The target was transcription factor Adf-1 from Folsomia candida.

Target sequence: MTTKVISAPKSPLDLEEKLILLVQQRPALYDKKDPAYKNRNTRAVMWEEIGKLLGKTEFDCQQLWTKLRSQFSGFLRKLRNPSGKEDKPRPFFRHEGAMRFIRDIVDPDER

Starting nanobody (VHH), numbered sequentially along the chain: QVQLQESGGGLVQAGGSLRLSCAASGNIFIIYLMGWYRQAPGKEREFVAGIRPFDIIDYADSVKGRFTISRDNAKNTVYLQMNSLKPEDTAVYYCAVALIVDLIRDRLYIYWGQGTQVTVSS

Predicted complex (target, then binder):
């Protein structure tokens, strides 16, 4: 197996984007169907690992994730409830695409 | 310490289909890009298709509508479904994976597969 490691450019991802990707790779943190979803010890280890990878405390990572989930939930609510007037600008959330994987979890049915 | 295992190449008639697979294994933290490049004899290696973070998909103009890229995150595997193949698609196809390995230095590292031959006969 041949792999070539080249002097790489700086990552184009910021802290929030890295966190989103790291959480996405760990379904136990968001997917009720994951066997470890209800396992508090496994989830705690996962948050500790994310903290080490990002150079942040577990608490800081969990706080940031909670903030991102809240923002995404609010964004989805605005998308579905345009306040009756259709000429309003479409709401904006910079991580709309990145957080699509938890859409059904954050807003599973109706309001 | 990252390894790429490619499969799915071969000989096919014009108009036929092939599906390429590439599985990444080893010491992997964040996969930034998984994709395919190709190189025909006497030509430069060219981009074919890629998946970036958050399912952003790009295709070369020459393959749009005929090729479909997808991935399985649980297996760290990327697929290239190649339909309506033409003789000009004949090339060695290389899997490419860009990783974030060192988050302290925040750099991308690019890994290449060995390549798999795709030959499209007229």
């Amino acid at each position: 197996m041949t792999t070539k490691v080249i002097s790489a450019p700086k990552s184009p991802l910021d802290l929030e984007e890295k966190l989103i990707l790291l959480v996405q790779q760990r379904p136990a943190l968001y997917d009720k169907k994951d066997p470890a979803y209800k396992n508090r010890n496994t989830r705690a280890v996962m948050w500790e690992e994310i903290g080490k990878l990002l150079g942040k405390t577990e608490f800081d990572c969990q706080q940031l994730w909670t903030k991102l989930r809240s923002q995404f939930s609010g964004f989805l609510r605005k998308l579905r409830n345009p306040s009756g007037k259709e000429d309003k600008p479409r709401p904006f959330f910079r991580h709309e695409g990145a957080m699509r994987f938890i859409r059904d979890i954050v807003d599973p049915d109706e309001r | 310490q990252v390894q790429l295992q490619e499969s799915g190449g071969g000989l096919v008639q014009a108009g036929g289909s092939l599906r390429l697979s590439c599985a990444a294994s080893g010491n992997i933290f964040i996969i930034y890009l998984m994709g395919w490049y190709r190189q025909a004899p006497g030509k430069e290696r060219e981009f074919v298709a890629g998946i970036r973070p958050f399912d952003i998909i790009d295709y070369a103009d020459s393959v749009k509508g005929r090729f479909t890229i997808s991935r399985d995150n649980a297996k760290n595997t990327v697929y290239l479904q190649m339909n309506s193949l033409k003789p000009e698609d004949t090339a060695v196809y290389y899997c490419a994976v860009a990783l974030i390995v060192d988050l302290i230095r925040d750099r991308l590292y690019i890994y290449w597969g060995q390549g798999t031959q795709v030959t499209v006969s007229s």

All structures and binding outcomes were computed predictions, not measurements.

## Step 1: Ile30Ala

Binder Ile30, in CDR1, was shortened to alanine. Its contacts were unknown, because the starting design, which served as the baseline, could not be placed reliably on the target. For Ile30Ala, predicted binding remained about level with the baseline, and the mutation was not kept. The variant's placement was also uncertain, so no structural reason could be given.

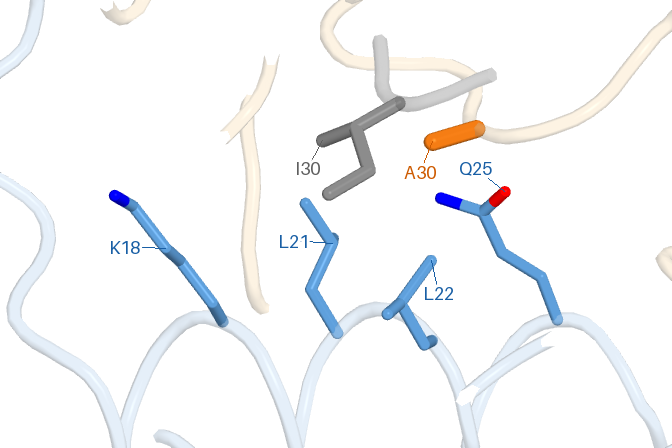
Ile30Ala, with the old side chain in gray, the new one in orange, and target Lys18, Leu21, Leu22 and Gln25 in blue. The close-ups each come from a single predicted structure, whose polar contacts are dashed; the text follows the consensus of the predictions, so the two can differ.

## Step 2: Ile30Val

The same isoleucine, still without assignable contacts, became valine. The predicted affinity of this variant came out behind the baseline, and Ile30 stayed. No dependable pose emerged to explain why valine fared worse when the smaller alanine had not.

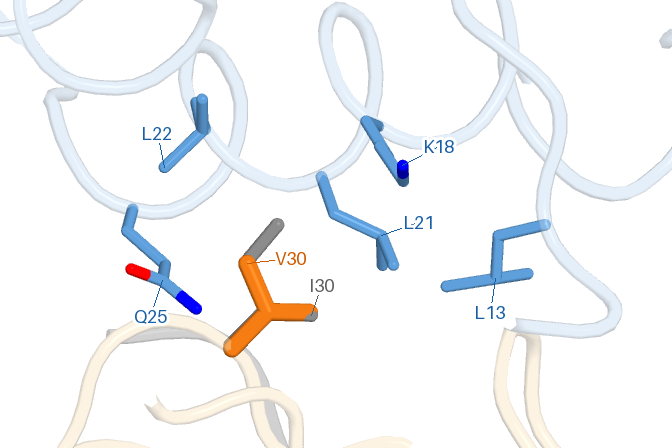
Ile30Val, with target Leu13, Lys18, Leu21, Leu22 and Gln25.

## Step 3: Phe29Val

Binder Phe29, a CDR1 neighbor with equally undefined contacts, was replaced by valine. The variant was predicted to be a better binder of the target and became the baseline. It adopted a defined pose, in which Val29 packed against target Leu53 and its backbone hydrogen-bonded to target Gln25. The smaller hydrophobic side chain may have let the loop settle against these helical residues.

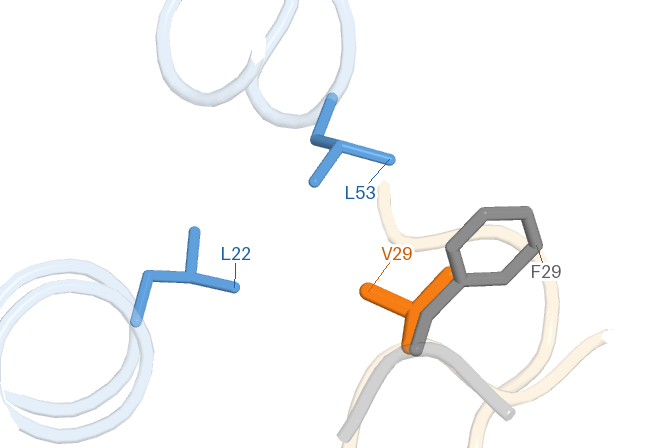
Phe29Val, with target Leu22 and Leu53.

## Step 4: Phe54Gln

Binder Phe54, in CDR2, lay against target Glu17, Ile20, Leu21 and Ala98 before its mutation to glutamine. The variant was modelled as a far weaker binder than the baseline and was discarded. It no longer had a reliable pose, suggesting that a flexible, polar amide could not replace an aromatic ring on this largely nonpolar patch.

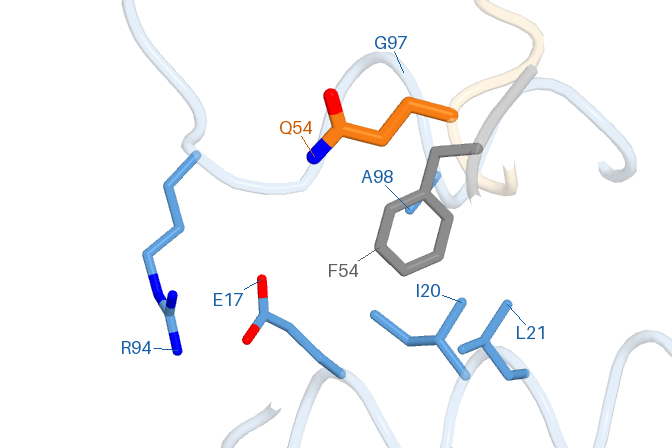
Phe54Gln, with target Glu17, Ile20, Leu21, Arg94, Gly97 and Ala98.

## Step 5: Leu108Pro

Proline replaced binder Leu108, a CDR3 residue that contacted target Pro9 and Ser11 and shared a backbone-to-backbone hydrogen bond with Pro9. With Leu108Pro in place, the binder was predicted to underperform the baseline by a wide margin, and leucine stayed. The pose became uncertain. Proline lacks an amide hydrogen and restricts the backbone, so it probably disrupted the main-chain pairing, although lost leucine packing may also have mattered.

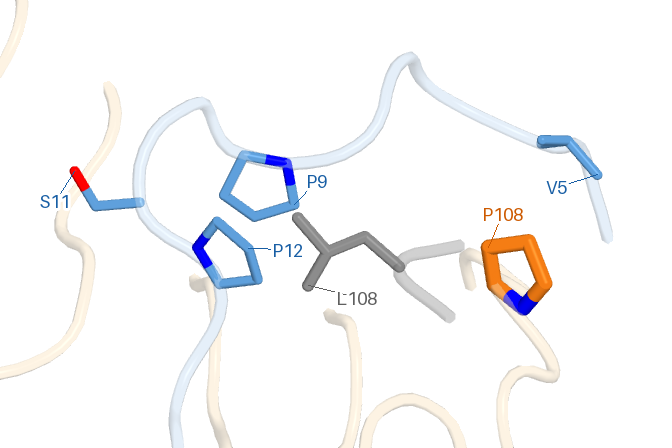
Leu108Pro, with target Val5, Pro9, Ser11 and Pro12.

## Step 6: Tyr32Phe

Binder Tyr32, in CDR1, rested on target Pro12 and Leu13, and mutation to phenylalanine removed its hydroxyl. Relative to the baseline, predicted binding deteriorated, and the mutation was dropped. Phe32 kept both partners, while binder Gln114 gained a contact with target Thr2. The hydroxyl therefore seemed useful, though the contacts did not show why.

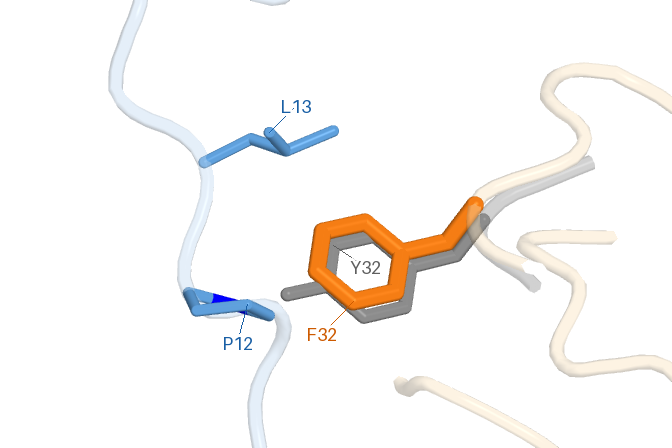
Tyr32Phe, with target Pro12 and Leu13.

## Step 7: Ile104Leu

Binder Ile104, in CDR3, grazed target Lys52, Leu53, Leu54 and Gly55 and was exchanged for its isomer leucine. The variant's computed affinity fell behind the baseline, so isoleucine was retained. Leu104 brushed the same residues except Lys52. Binder Asp106 lost a hydrogen bond to target Ser11 and gained contact with target Lys10, suggesting that the altered branching had shifted the loop.

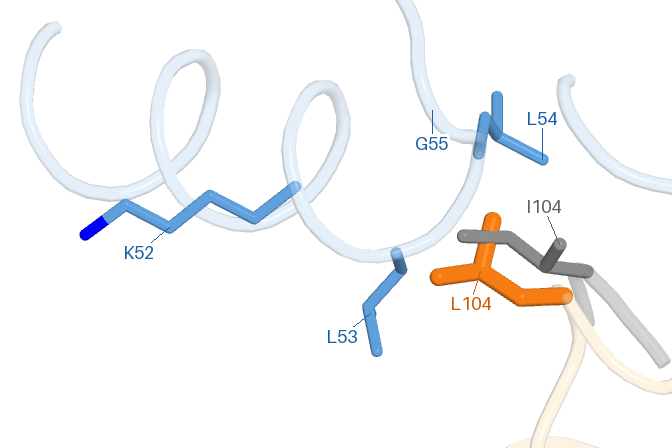
Ile104Leu, with target Lys52, Leu53, Leu54 and Gly55.

## Step 8: Tyr109Thr

Binder Tyr109, a CDR3 residue lying against target Val5 and Ala8, became threonine. The variant was predicted to be about as good a binder as the baseline and was not adopted. Thr109 only skimmed target Val5 and Ile6, while binder Leu108 gained a main-chain hydrogen bond with target Ala8. Either the ring contributed little or the new bond offset its loss.

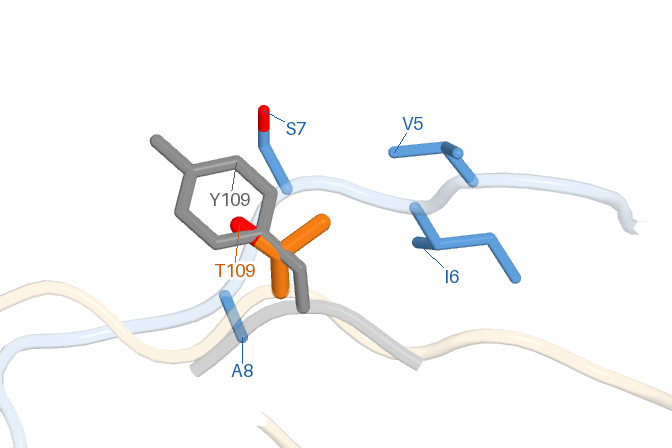
Tyr109Thr, with target Val5, Ile6, Ser7 and Ala8.

## Step 9: Ile110Thr

Threonine replaced binder Ile110, in CDR3, which had made marginal contact with target Thr3, Lys4 and Val5. The variant was modelled as a stronger binder, making Phe29Val/Ile110Thr the baseline. Thr110 retained only a light touch on Val5, but binder Leu103 now packed against target Leu54. The benefit may thus have come indirectly, through a repositioning of CDR3.

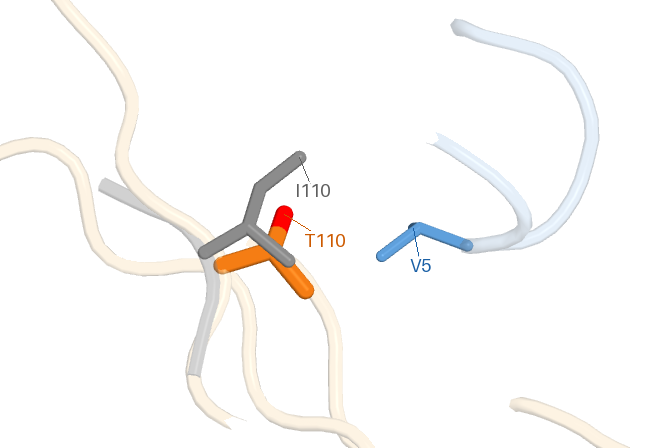
Ile110Thr, with target Val5 and the old binder laid onto the new pose.

## Step 10: Ile56Arg

Binder Ile56, in CDR2, had no persistent target contact and was changed to arginine. With Ile56Arg in place, the binder was expected to fall far short of the baseline, and the mutation was rejected. The variant could not be placed reliably. No lost contact of Ile56 explained this, but a long, charged side chain might have disturbed the loop carrying binder Phe54.

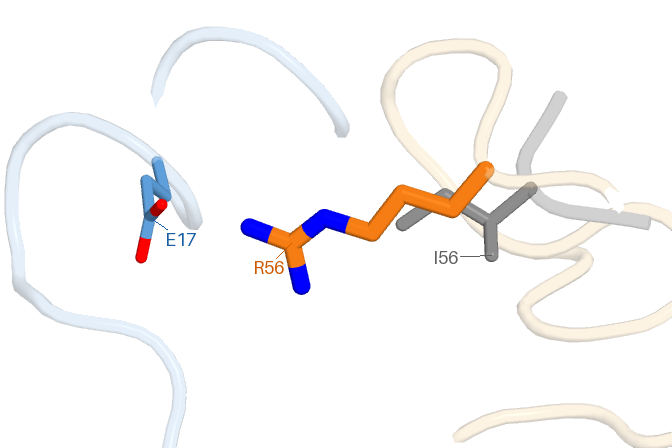
Ile56Arg, with target Glu17.

## Step 11: Tyr109Ile

Binder Tyr109, which no longer touched the target consistently in the current baseline, was mutated to isoleucine. Predicted binding persisted essentially unchanged, and the baseline stood. Ile109 likewise found no steady partner. Together with the threonine result, this suggested that the interface depended little on this side chain.

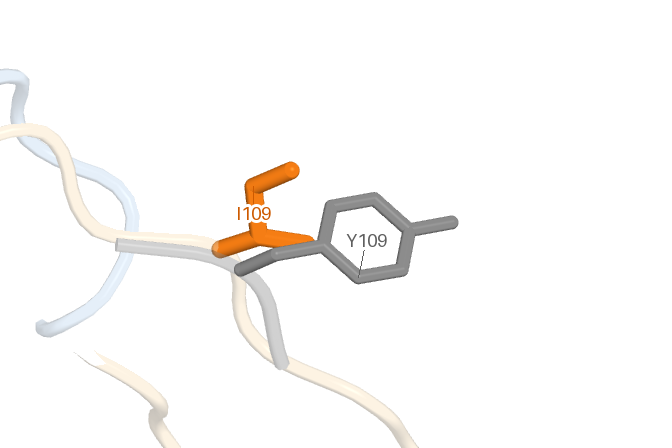
Tyr109Ile, with no target residue close enough to be drawn.

## Step 12: Asp106Tyr

Tyrosine replaced binder Asp106, a CDR3 residue that contacted target Pro12 and formed a salt bridge with target Lys18. Set against the baseline, the variant's predicted affinity came out far behind, and aspartate was kept. No well-defined pose remained. The likely causes were the loss of the charge paired with Lys18 and the bulk of the ring, which this mutation could not separate.

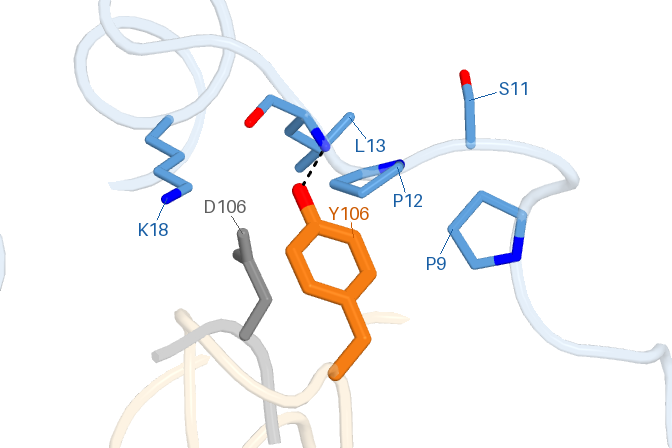
Asp106Tyr, with target Pro9, Ser11, Pro12, Leu13 and Lys18.

## Step 13: Leu33Ile

Binder Leu33, a CDR1 residue without stable target contact, became isoleucine. The variant was computed to be a worse binder than the baseline and was set aside. Ile33 also lacked steady contacts, leaving the result unexplained at the interface. Branching nearer the backbone may have affected how the loop was supported.

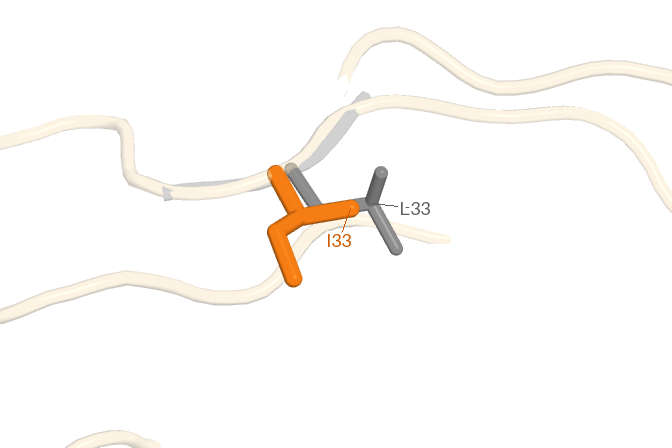
Leu33Ile, with the old binder laid onto the new pose and no target residue near enough to be drawn.

## Step 14: Pro53Val

Binder Pro53, in CDR2, sat against target Leu13 and Leu21 and was mutated to valine. The variant was predicted to be a much weaker binder than the baseline and was not carried forward. Its position on the target became uncertain. Since valine is also nonpolar, the shape or backbone constraint of proline probably mattered, perhaps in positioning binder Phe54.

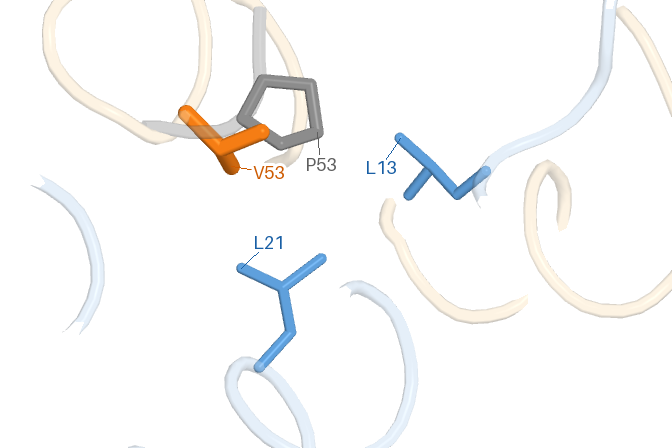
Pro53Val, with target Leu13 and Leu21.

## Step 15: Arg107Ile

Binder Arg107, in CDR3, had no lasting target contact and was replaced by isoleucine. With Arg107Ile in place, the binder was predicted to outbind the baseline, and the mutation joined those already kept. Ile107 had no steady partner either, so direct contacts did not explain the gain. Removing a positive charge or adding a β-branched residue may have favored the bound shape of the loop.

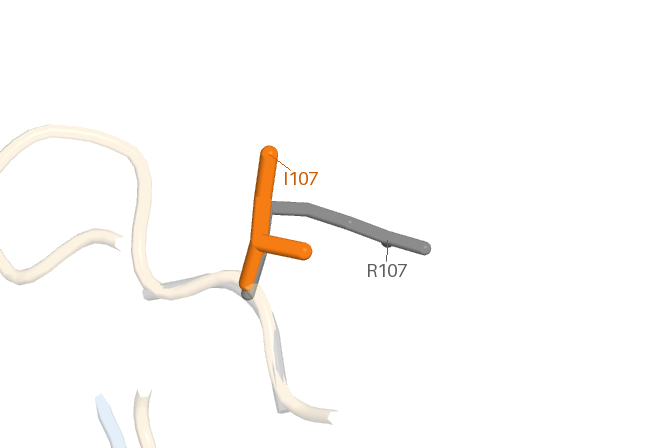
Arg107Ile, with no target residue close enough to be drawn.

## Step 16: Phe54Gly

Binder Phe54, still seated on target Glu17, Ile20, Leu21 and Ala98, was reduced to glycine. Relative to the baseline, predicted binding deteriorated sharply, and phenylalanine stayed. Gly54 only grazed target Gly97, Ala98 and Arg100. Binder Asp55 gained a salt bridge with target Arg100, and binder Asn73 met target Gln24, but these did not compensate. As with glutamine, the loss of aromatic packing was the likely cause.

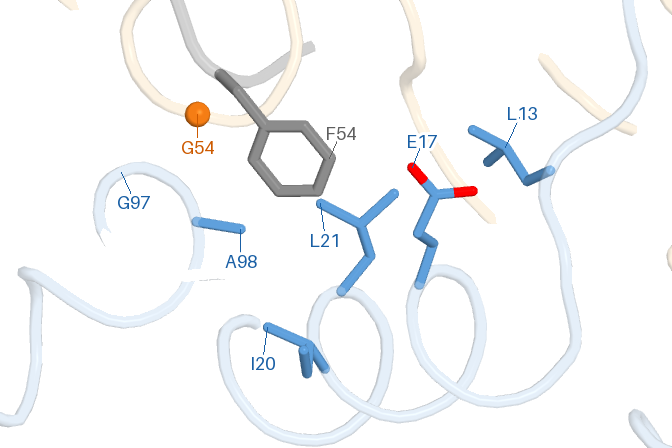
Phe54Gly, with target Leu13, Glu17, Ile20, Leu21, Gly97 and Ala98.

## Final design and target preferences

The best design was Phe29Val/Arg107Ile/Ile110Thr. It was predicted to bind far better than the starting nanobody, although its interface was modelled with only moderate confidence.

Final sequence: QVQLQESGGGLVQAGGSLRLSCAASGNIVIIYLMGWYRQAPGKEREFVAGIRPFDIIDYADSVKGRFTISRDNAKNTVYLQMNSLKPEDTAVYYCAVALIVDLIRDILYTYWGQGTQVTVSS

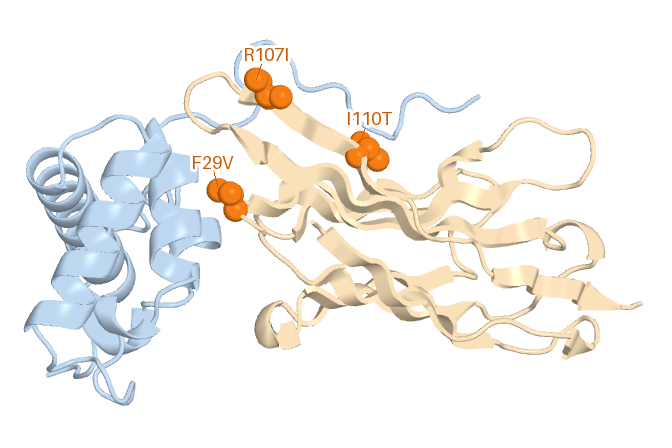
The final complex, with the target in pale blue, the binder in pale orange and the side chains that differ from the start as orange spheres.

The predictions favored a mainly hydrophobic binder surface covering the target's helical leucines and its Pro12–Leu13 loop. In CDR2, they favored proline at binder position 53, against target Leu13 and Leu21, and an aromatic ring at 54, against target Glu17, Ile20, Leu21 and Ala98. In CDR1, they preferred compact valine to phenylalanine at 29, beside target Leu53 and Gln25, and tyrosine to phenylalanine at 32. Binder Ile30 covered target Leu21 and Leu22, but was varied only before a pose was established.

In CDR3, the predictions favored a small acidic residue at 106, paired with target Lys18, and isoleucine over leucine at 104, beside target Leu54 and Gly55. Binder Ile100 contacted target Leu13, while binder Leu103 lay against target Lys18, Leu22, Leu53 and Leu54 and hydrogen-bonded through its backbone to Lys18; neither position was varied. At the periphery, isoleucine at 107 and threonine at 110 were preferred, and 109 tolerated both replacements.

The predictions most strongly disfavored glutamine or glycine at binder position 54, valine at 53, arginine at 56, tyrosine at 106 and proline at 108. Even conservative exchanges at 30, 32, 33 and 104 lowered predicted binding, so similar chemistry alone did not make a substitution safe.